User: The target is bacteriohemerythrin from Geoalkalibacter sp.

Target sequence: MTITAFIQWTPAYSVRNTVLDRQHQFVIEVINELYQARLHRRTALEFRAIFQKLSQYTRTHLAYEEKFLADNGYPEQEAHARLHQAMKIRIHAIEQQNETDDVDISQELFDFLKDWWLTHILEEDMRYAKYFENRSS

Starting minibinder: QSEMVKFLQSQLENLEEILKGKKSPKIKMLLEKFKKALEKMKKNGGDDIDDARAAAKYAQKAQFELLAQ

The two are predicted to dock like this:
């Protein structure tokens, strides 16, 4: 069985950094996995497993990106880190709601990933990509 | 570049088929924006990264909205 990708990586999404691009491709992989899980009516346990994978990865990726921006002198690095802090708060809230069993986390997880992909990666991360592209170092 | 236009055109056709007969004003509005962005991309030669990203963003907004239902 071949799973149809919800989002496919293209060069239009590149931030012109191989490591960060690979990390952003992981976000696409998680989005596609959740898409297939919803289409096939997978269990709450399977959604929880996907969420745990995302939660573990989030800490690593956001820290790496913040260090990259700081090390390379991105002027808006602190504002970018504040956006990351808001993302960490959202993912923590999803973790707590999942523990109560009275909230279906699949919709909240999709909403979080939607905002992460559409707003953060495709808009905010593109700001730093354009900054570094213009400096060509 | 023409490959990117072909990919996005295929996505539009798939979304239109999935939404056939469904009543979702928000998704229909997003599809119209996707169409408009795709036409702009084609008009500009099909190789502008900013055009491609804008069209893809509307497609993905529509896809996320479909899954919310």
């Amino acid at each position: 069985m071949t799973i149809t990708a919800f989002i496919q990586w293209t060069p239009a999404y590149s931030v012109r950094n191989t490591v960060l691009d690979r990390q952003h491709q992981f976000v696409i992989e998680v989005i596609n996995e959740l898409y297939q899980a919803r289409l096939h009516r997978r269990t709450a346990l399977e959604f929880r497993a996907i969420f745990q994978k995302l939660s573990q990865y989030t800490r690593t990726h956001l820290a790496y990106e913040e260090k990259f921006l700081a090390d390379n002198g991105y002027p808006e690095q602190e504002a970018h880190a504040r956006l990351h802090q808001a993302m960490k708060i959202r993912i923590h809230a999803i973790e707590q709601q999942n523990e109560t069993d009275d909230v279906d986390i699949s919709q909240e997880l999709f909403d979080f990933l939607k905002d992460w992909w559409l707003t953060h990666i495709l808009e905010e991360d593109m700001r730093y990509a354009k900054y570094f592209e213009n400096r060509s170092s | 570049q023409s490959e990117m236009v072909k990919f996005l055109q295929s996505q539009l056709e798939n979304l239109e088929e999935i939404l056939k007969g469904k009543k979702s004003p928000k998704i229909k509005m997003l599809l119209e924006k996707f169409k408009k962005a795709l036409e702009k991309m084609k008009k500009n030669g099909g190789d502008d990264i900013d055009d491609a990203r804008a069209a893809a963003k509307y497609a993905q907004k529509a896809q996320f909205e479909l899954l919310a239902q």

Expert: Every structure and outcome here is a computed prediction, with no experiment to confirm it.

User: What does glutamate in place of the binder's Ala56 do?

Expert: Predicted affinity falls sharply. Ala56, in helix 3, rests against the target's Tyr13, whereas the variant has no reliable placement. A charge beside that ring is probably costly.

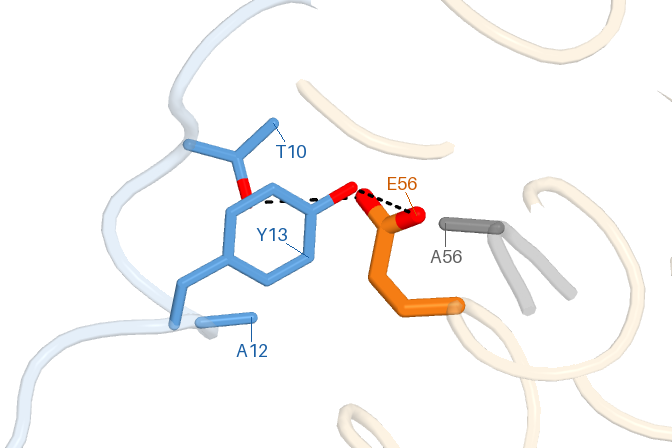
Glutamate replacing Ala56 near Thr10, Ala12 and Tyr13, with the old side chain gray, the new orange and target residues blue. Each close-up shows one of several predicted models, with close polar atoms joined by dashes; the text goes by what most predictions agree on, which may be fewer bonds.

User: And tryptophan in place of Gln60, with aspartate in place of Phe64?

Expert: The pair comes out far behind in the prediction. In helix 3, Gln60 hydrogen-bonds to the target's Tyr13 and Trp117, while Phe64 fills a largely hydrophobic patch including Phe6, Ile31, Phe110 and Leu118. No dependable pose remains; crowding or a buried charge could explain that.

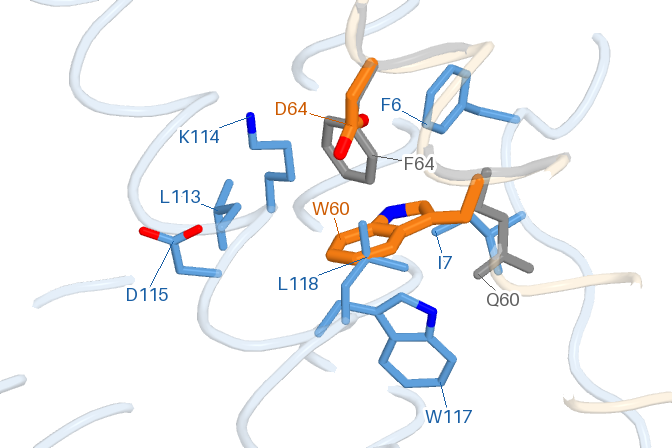
Trp60 and Asp64, laid onto the parent's pose, near the target's Phe6, Trp117 and Leu118.

User: What about leucine in place of Ile49 and methionine in place of Leu67?

Expert: This variant is predicted to improve binding and becomes the parent. Both sit in helix 3. Leu49 keeps the target's Ala12 and adds Pro11, while Met67 touches the target's Phe6, Tyr35 and Phe110, as leucine does. Either may fit more snugly.

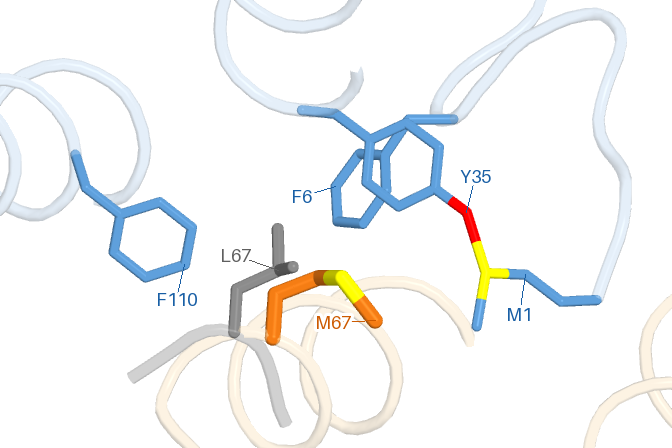
Methionine replacing Leu67 beside the target's Phe6, Tyr35 and Phe110.

User: Next, tryptophan in place of Leu49 and leucine in place of Phe64?

Expert: Predicted affinity drops steeply, and the binder's placement becomes uncertain. Tryptophan may be too bulky beside the target's Pro11 and Ala12, or leucine may underfill the hydrophobic patch.

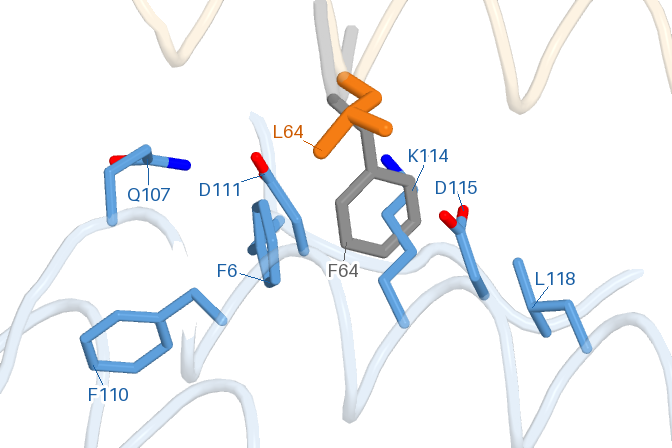
Leucine replacing Phe64 near the target's Phe6, Phe110, Lys114 and Leu118.

User: How about methionine in place of Ile18 and glutamate in place of Arg53?

Expert: They are predicted to impair binding severely, leaving no trustworthy pose. Ile18, in helix 1, has no consistent target contact. Arg53, in helix 3, hydrogen-bonds to the backbone of the target's Ala12 and lies against Leu122 and Met126. Glutamate cannot donate that bond, making it the likelier cause.

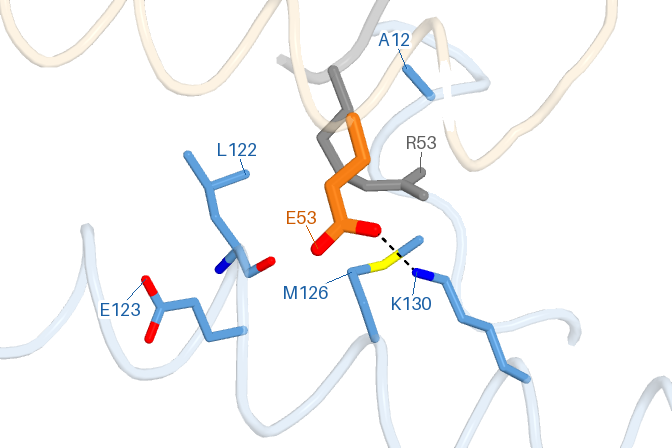
Glutamate replacing Arg53 near the target's Ala12, Leu122, Met126 and Lys130.

User: Isoleucine in place of Phe7, with leucine in place of Phe64?

Expert: Predicted affinity holds steady, so the parent stays. The binder shifts, and position 7, in helix 1, trades the target's Gln8 for Thr10. Leu64 retains only the target's Lys114 and Leu118, but new hydrogen bonds from the binder's Ser10 and Gln11 may compensate. This points toward Trp49 as the earlier problem.

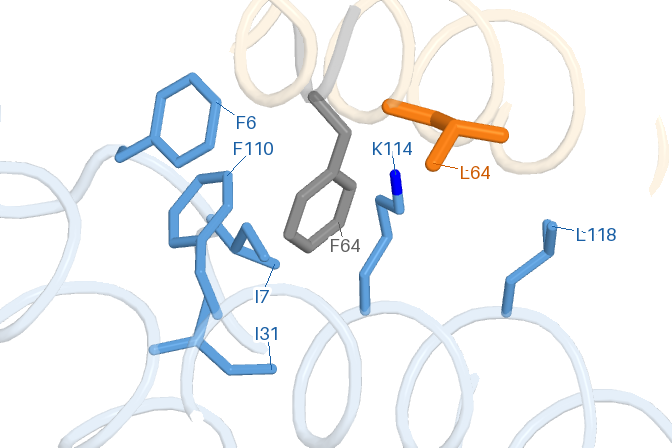
Leucine replacing Phe64 among the target's Phe6, Ile31, Phe110, Lys114 and Leu118.

User: Tryptophan in place of Met4, with methionine in place of Ala68?

Expert: The variant comes out behind in the prediction. Trp4, in helix 1, extends from the target's Thr10 to Pro11 and Ala12. Met68, ending helix 3, reaches the target's Phe110, Asp111 and Lys114, where alanine only grazes Phe110. The binder's Lys57 loses the target's Leu122, but the contacts offer no clear explanation.

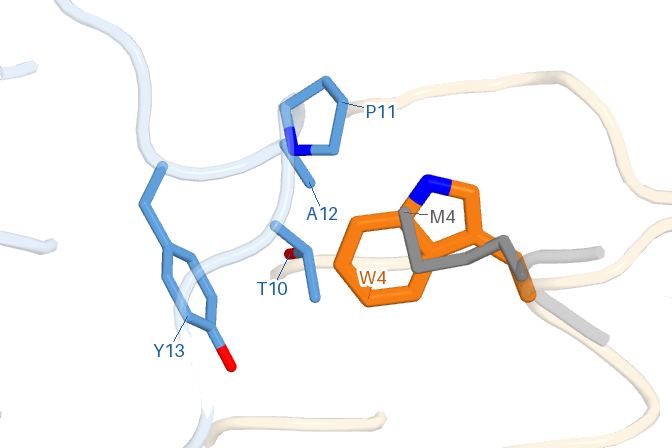
Tryptophan replacing Met4 beside the target's Thr10, Pro11 and Ala12.

User: What about tyrosine in place of Phe7 and phenylalanine in place of Asn14?

Expert: The prediction is essentially unchanged. Tyr7 leans on the target's Gln8 as phenylalanine does, and Phe14, also in helix 1, finds no lasting partner.

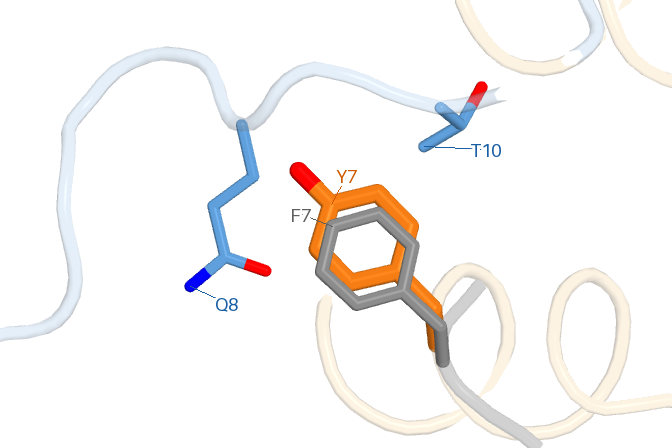
Tyrosine replacing Phe7 near the target's Gln8 and Thr10.

User: And serine in place of Phe7, with valine in place of Ile27?

Expert: Predicted affinity rises, making this the parent. Ser7 hydrogen-bonds to the target's Thr10, and the binder's Ser10 and Gln11 bond to Gln8, although contacts with the target's Ala12 are lost. A small polar residue may let helix 1 settle against this loop. Position 27, in helix 2, stays off the interface, but an indirect contribution is possible.

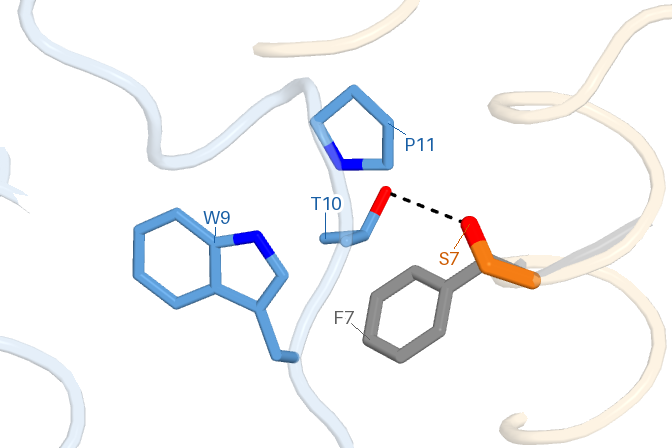
Serine replacing Phe7 near the target's Trp9, Thr10 and Pro11, with the old binder laid onto the new pose.

User: Glutamate in place of Gln63, with isoleucine in place of Phe64?

Expert: They come out level in the prediction. Glu63 still touches the target's Phe6 and Ile7 but loses glutamine's hydrogen bond to the Phe6 backbone, and Ile64 keeps only the target's Lys114 and Leu118. A new bond from the binder's Asn14 to that backbone may offset this.

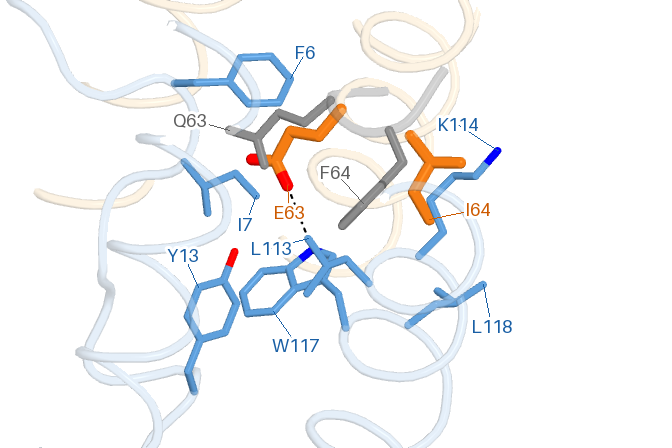
Glu63 and Ile64 near the target's Phe6, Ile7, Lys114 and Leu118.

User: Tryptophan in place of both Lys57 and Phe64?

Expert: Predicted affinity barely moves. Trp57 exchanges a salt bridge with the target's Glu123 for a hydrogen bond, and Trp64 adds the target's Phe6 and Ile7. Helix 1 loses its hydrogen bonds to the target's Gln8, perhaps canceling any gain.

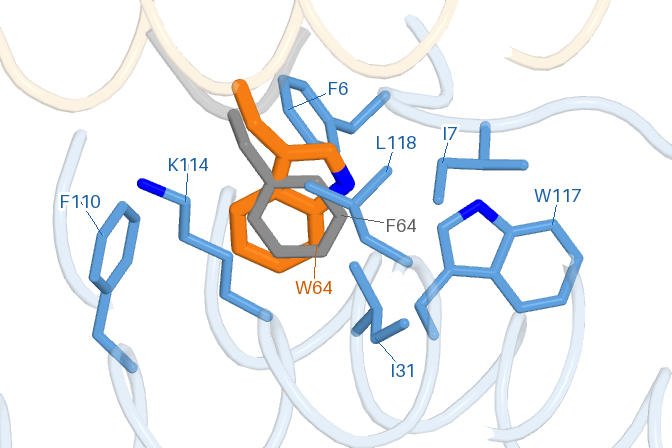
Tryptophan replacing Phe64 among the target's Phe6, Ile7, Phe110 and Trp117.

User: What about alanine in place of Leu8 and methionine in place of Ala56?

Expert: Predicted binding stays similar. Ala8 gives up a faint contact with the target's Thr10. Met56 touches both that threonine and Tyr13, while the binder's Ser7 loses Thr10. Since methionine fits, glutamate's problem here is probably charge rather than size.

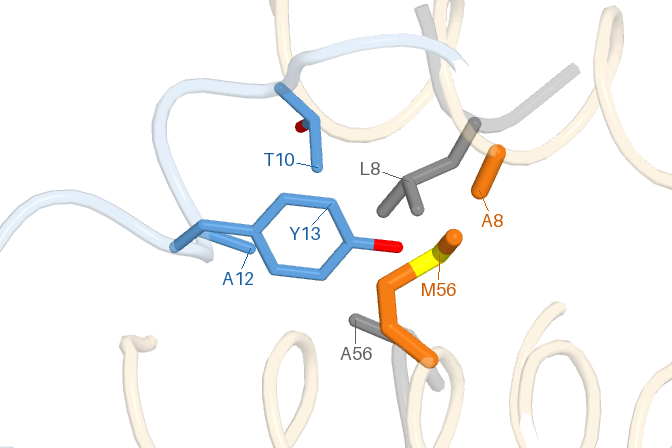
Met56 and Ala8 near the target's Thr10, Ala12 and Tyr13.

User: And alanine in place of Gln60?

Expert: This substitution is predicted to boost binding and is carried forward. Glutamine's hydrogen bonds to the target's Tyr13 and Trp117 disappear, and alanine merely brushes Trp117, Leu118 and Leu122. However, the binder's Arg53 gains a bond to the target's Ser14 backbone, and Lys61 meets the target's Leu118. Removing a bulky polar group may let helix 3 seat better.

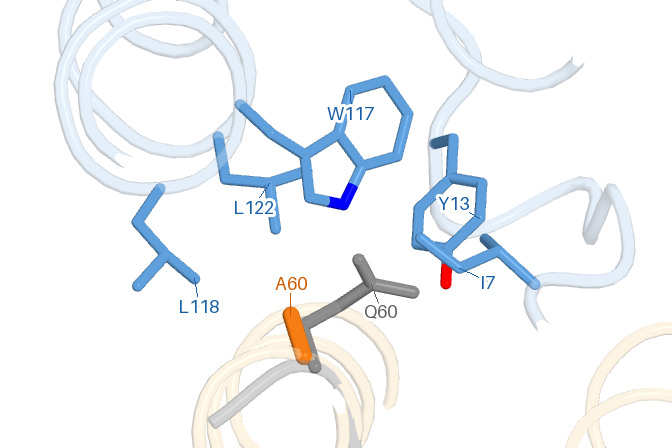
Alanine replacing Gln60 near the target's Tyr13, Trp117, Leu118 and Leu122.

User: Lysine in place of both Gln11 and Arg53?

Expert: Predicted affinity falls a long way. Lys11 keeps the bond to the target's Gln8 backbone but loses Tyr13. Lys53 still touches the target's Met126 but loses the Ser14 bond and a salt bridge with Glu133. Positive charge alone seems unable to replace arginine's branched tip, though either substitution could be responsible.

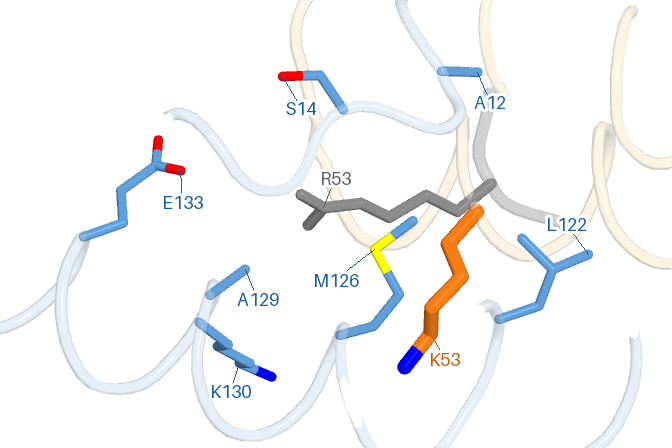
Lysine replacing Arg53 near the target's Ser14, Met126 and Glu133.

User: Tryptophan in place of Asn14, with alanine in place of Phe64?

Expert: These are predicted to diminish binding. Trp14 preserves asparagine's contacts with the target's Thr4 and Ala5, but Ala64 reaches only the target's Lys114. The vacated hydrophobic patch is the likelier cause.

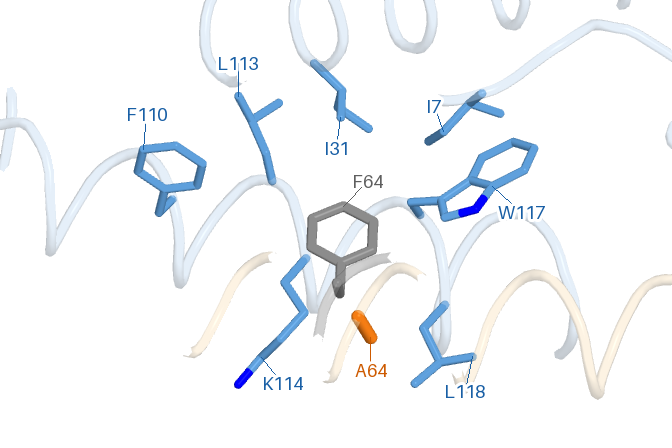
Alanine replacing Phe64 near the target's Ile31, Phe110, Lys114 and Trp117.

User: What does lysine in place of Met67 do?

Expert: It is predicted to impair binding. Lysine retains the target's Phe6 and Tyr35 but loses Leu34, Phe110 and a backbone hydrogen bond to Arg38. Its charge probably suits neither the nonpolar surroundings nor the nearby arginine.

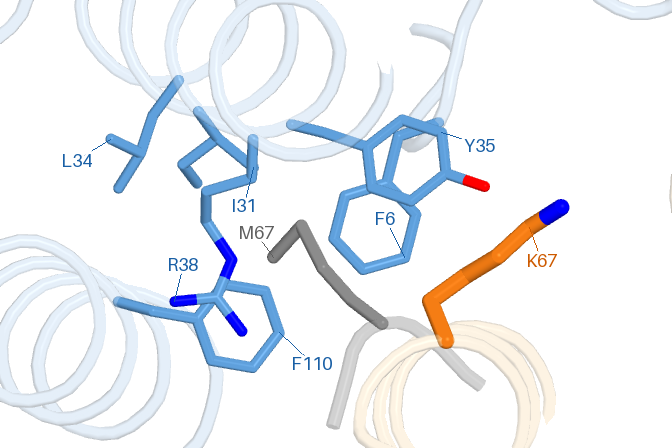
Lysine replacing Met67 near the target's Phe6, Leu34, Tyr35, Arg38 and Phe110.

User: Glutamine in place of Phe64, with tryptophan in place of Ala68?

Expert: The pair comes out behind in the prediction. Gln64 holds only the target's Lys114, while Trp68 extends from the target's Phe110 to Asp111 and Lys114. Extra bulk at the edge apparently cannot make up for lost hydrophobic packing, and may itself hurt.

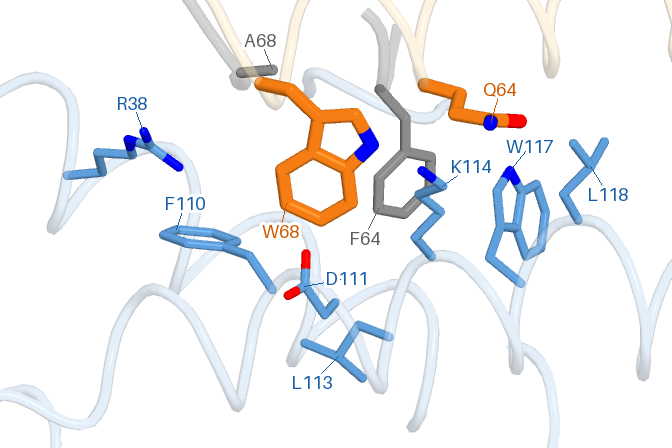
Gln64 and Trp68 near the target's Phe110, Asp111, Lys114 and Trp117.

User: And tyrosine in place of Lys57?

Expert: Predicted affinity is about the same. Tyrosine keeps lysine's contact with the target's Glu123 and adds a hydrogen bond, suggesting that positive charge is dispensable here.

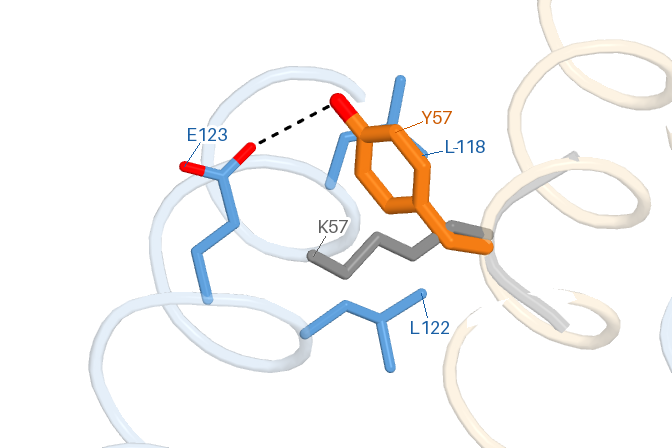
Tyrosine replacing Lys57 near the target's Leu118, Leu122 and Glu123.

User: Which design is best overall, and what does this target want?

Expert: The best carries Ser7, Val27, Leu49, Ala60 and Met67, and comes out far ahead of the start in the prediction, with a confidently modelled interface.

Final sequence: QSEMVKSLQSQLENLEEILKGKKSPKVKMLLEKFKKALEKMKKNGGDDLDDARAAAKYAAKAQFELMAQ

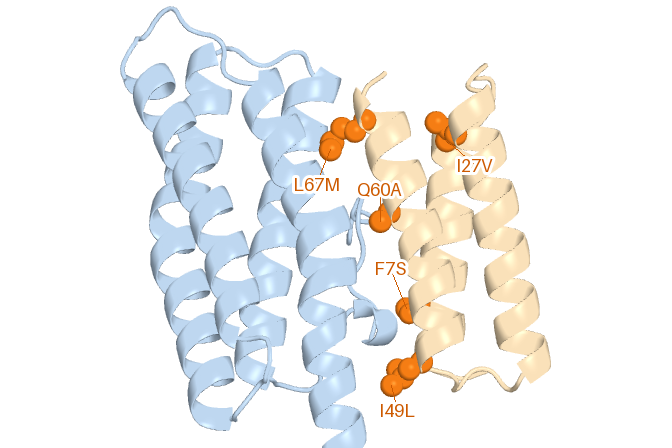
The final complex, with the target pale blue, the binder pale orange and side chains that differ from the start as orange spheres.

The predictions favor hydrophobic side chains near the end of the binder's helix 3, covering the target's Phe6, Tyr35, Phe110, Trp117 and Leu118. Methionine suits position 67, and phenylalanine suits 64, where leucine, isoleucine and tryptophan can also be tolerated. Earlier in that helix, they favor alanine at 60, a nonpolar residue at 56 and arginine at 53, reaching the target's Ser14 and Glu133, while 57 is permissive. On helix 1, polar Ser7, Ser10 and Gln11 hydrogen-bond to the target's Gln8 and Thr10.

The predictions argue against glutamate at 56 and lysine at 67. Less certainly, because these substitutions come in pairs, they disfavor tiny or polar residues at 64, replacing Arg53, and added bulk at 4, 49, 60 or 68.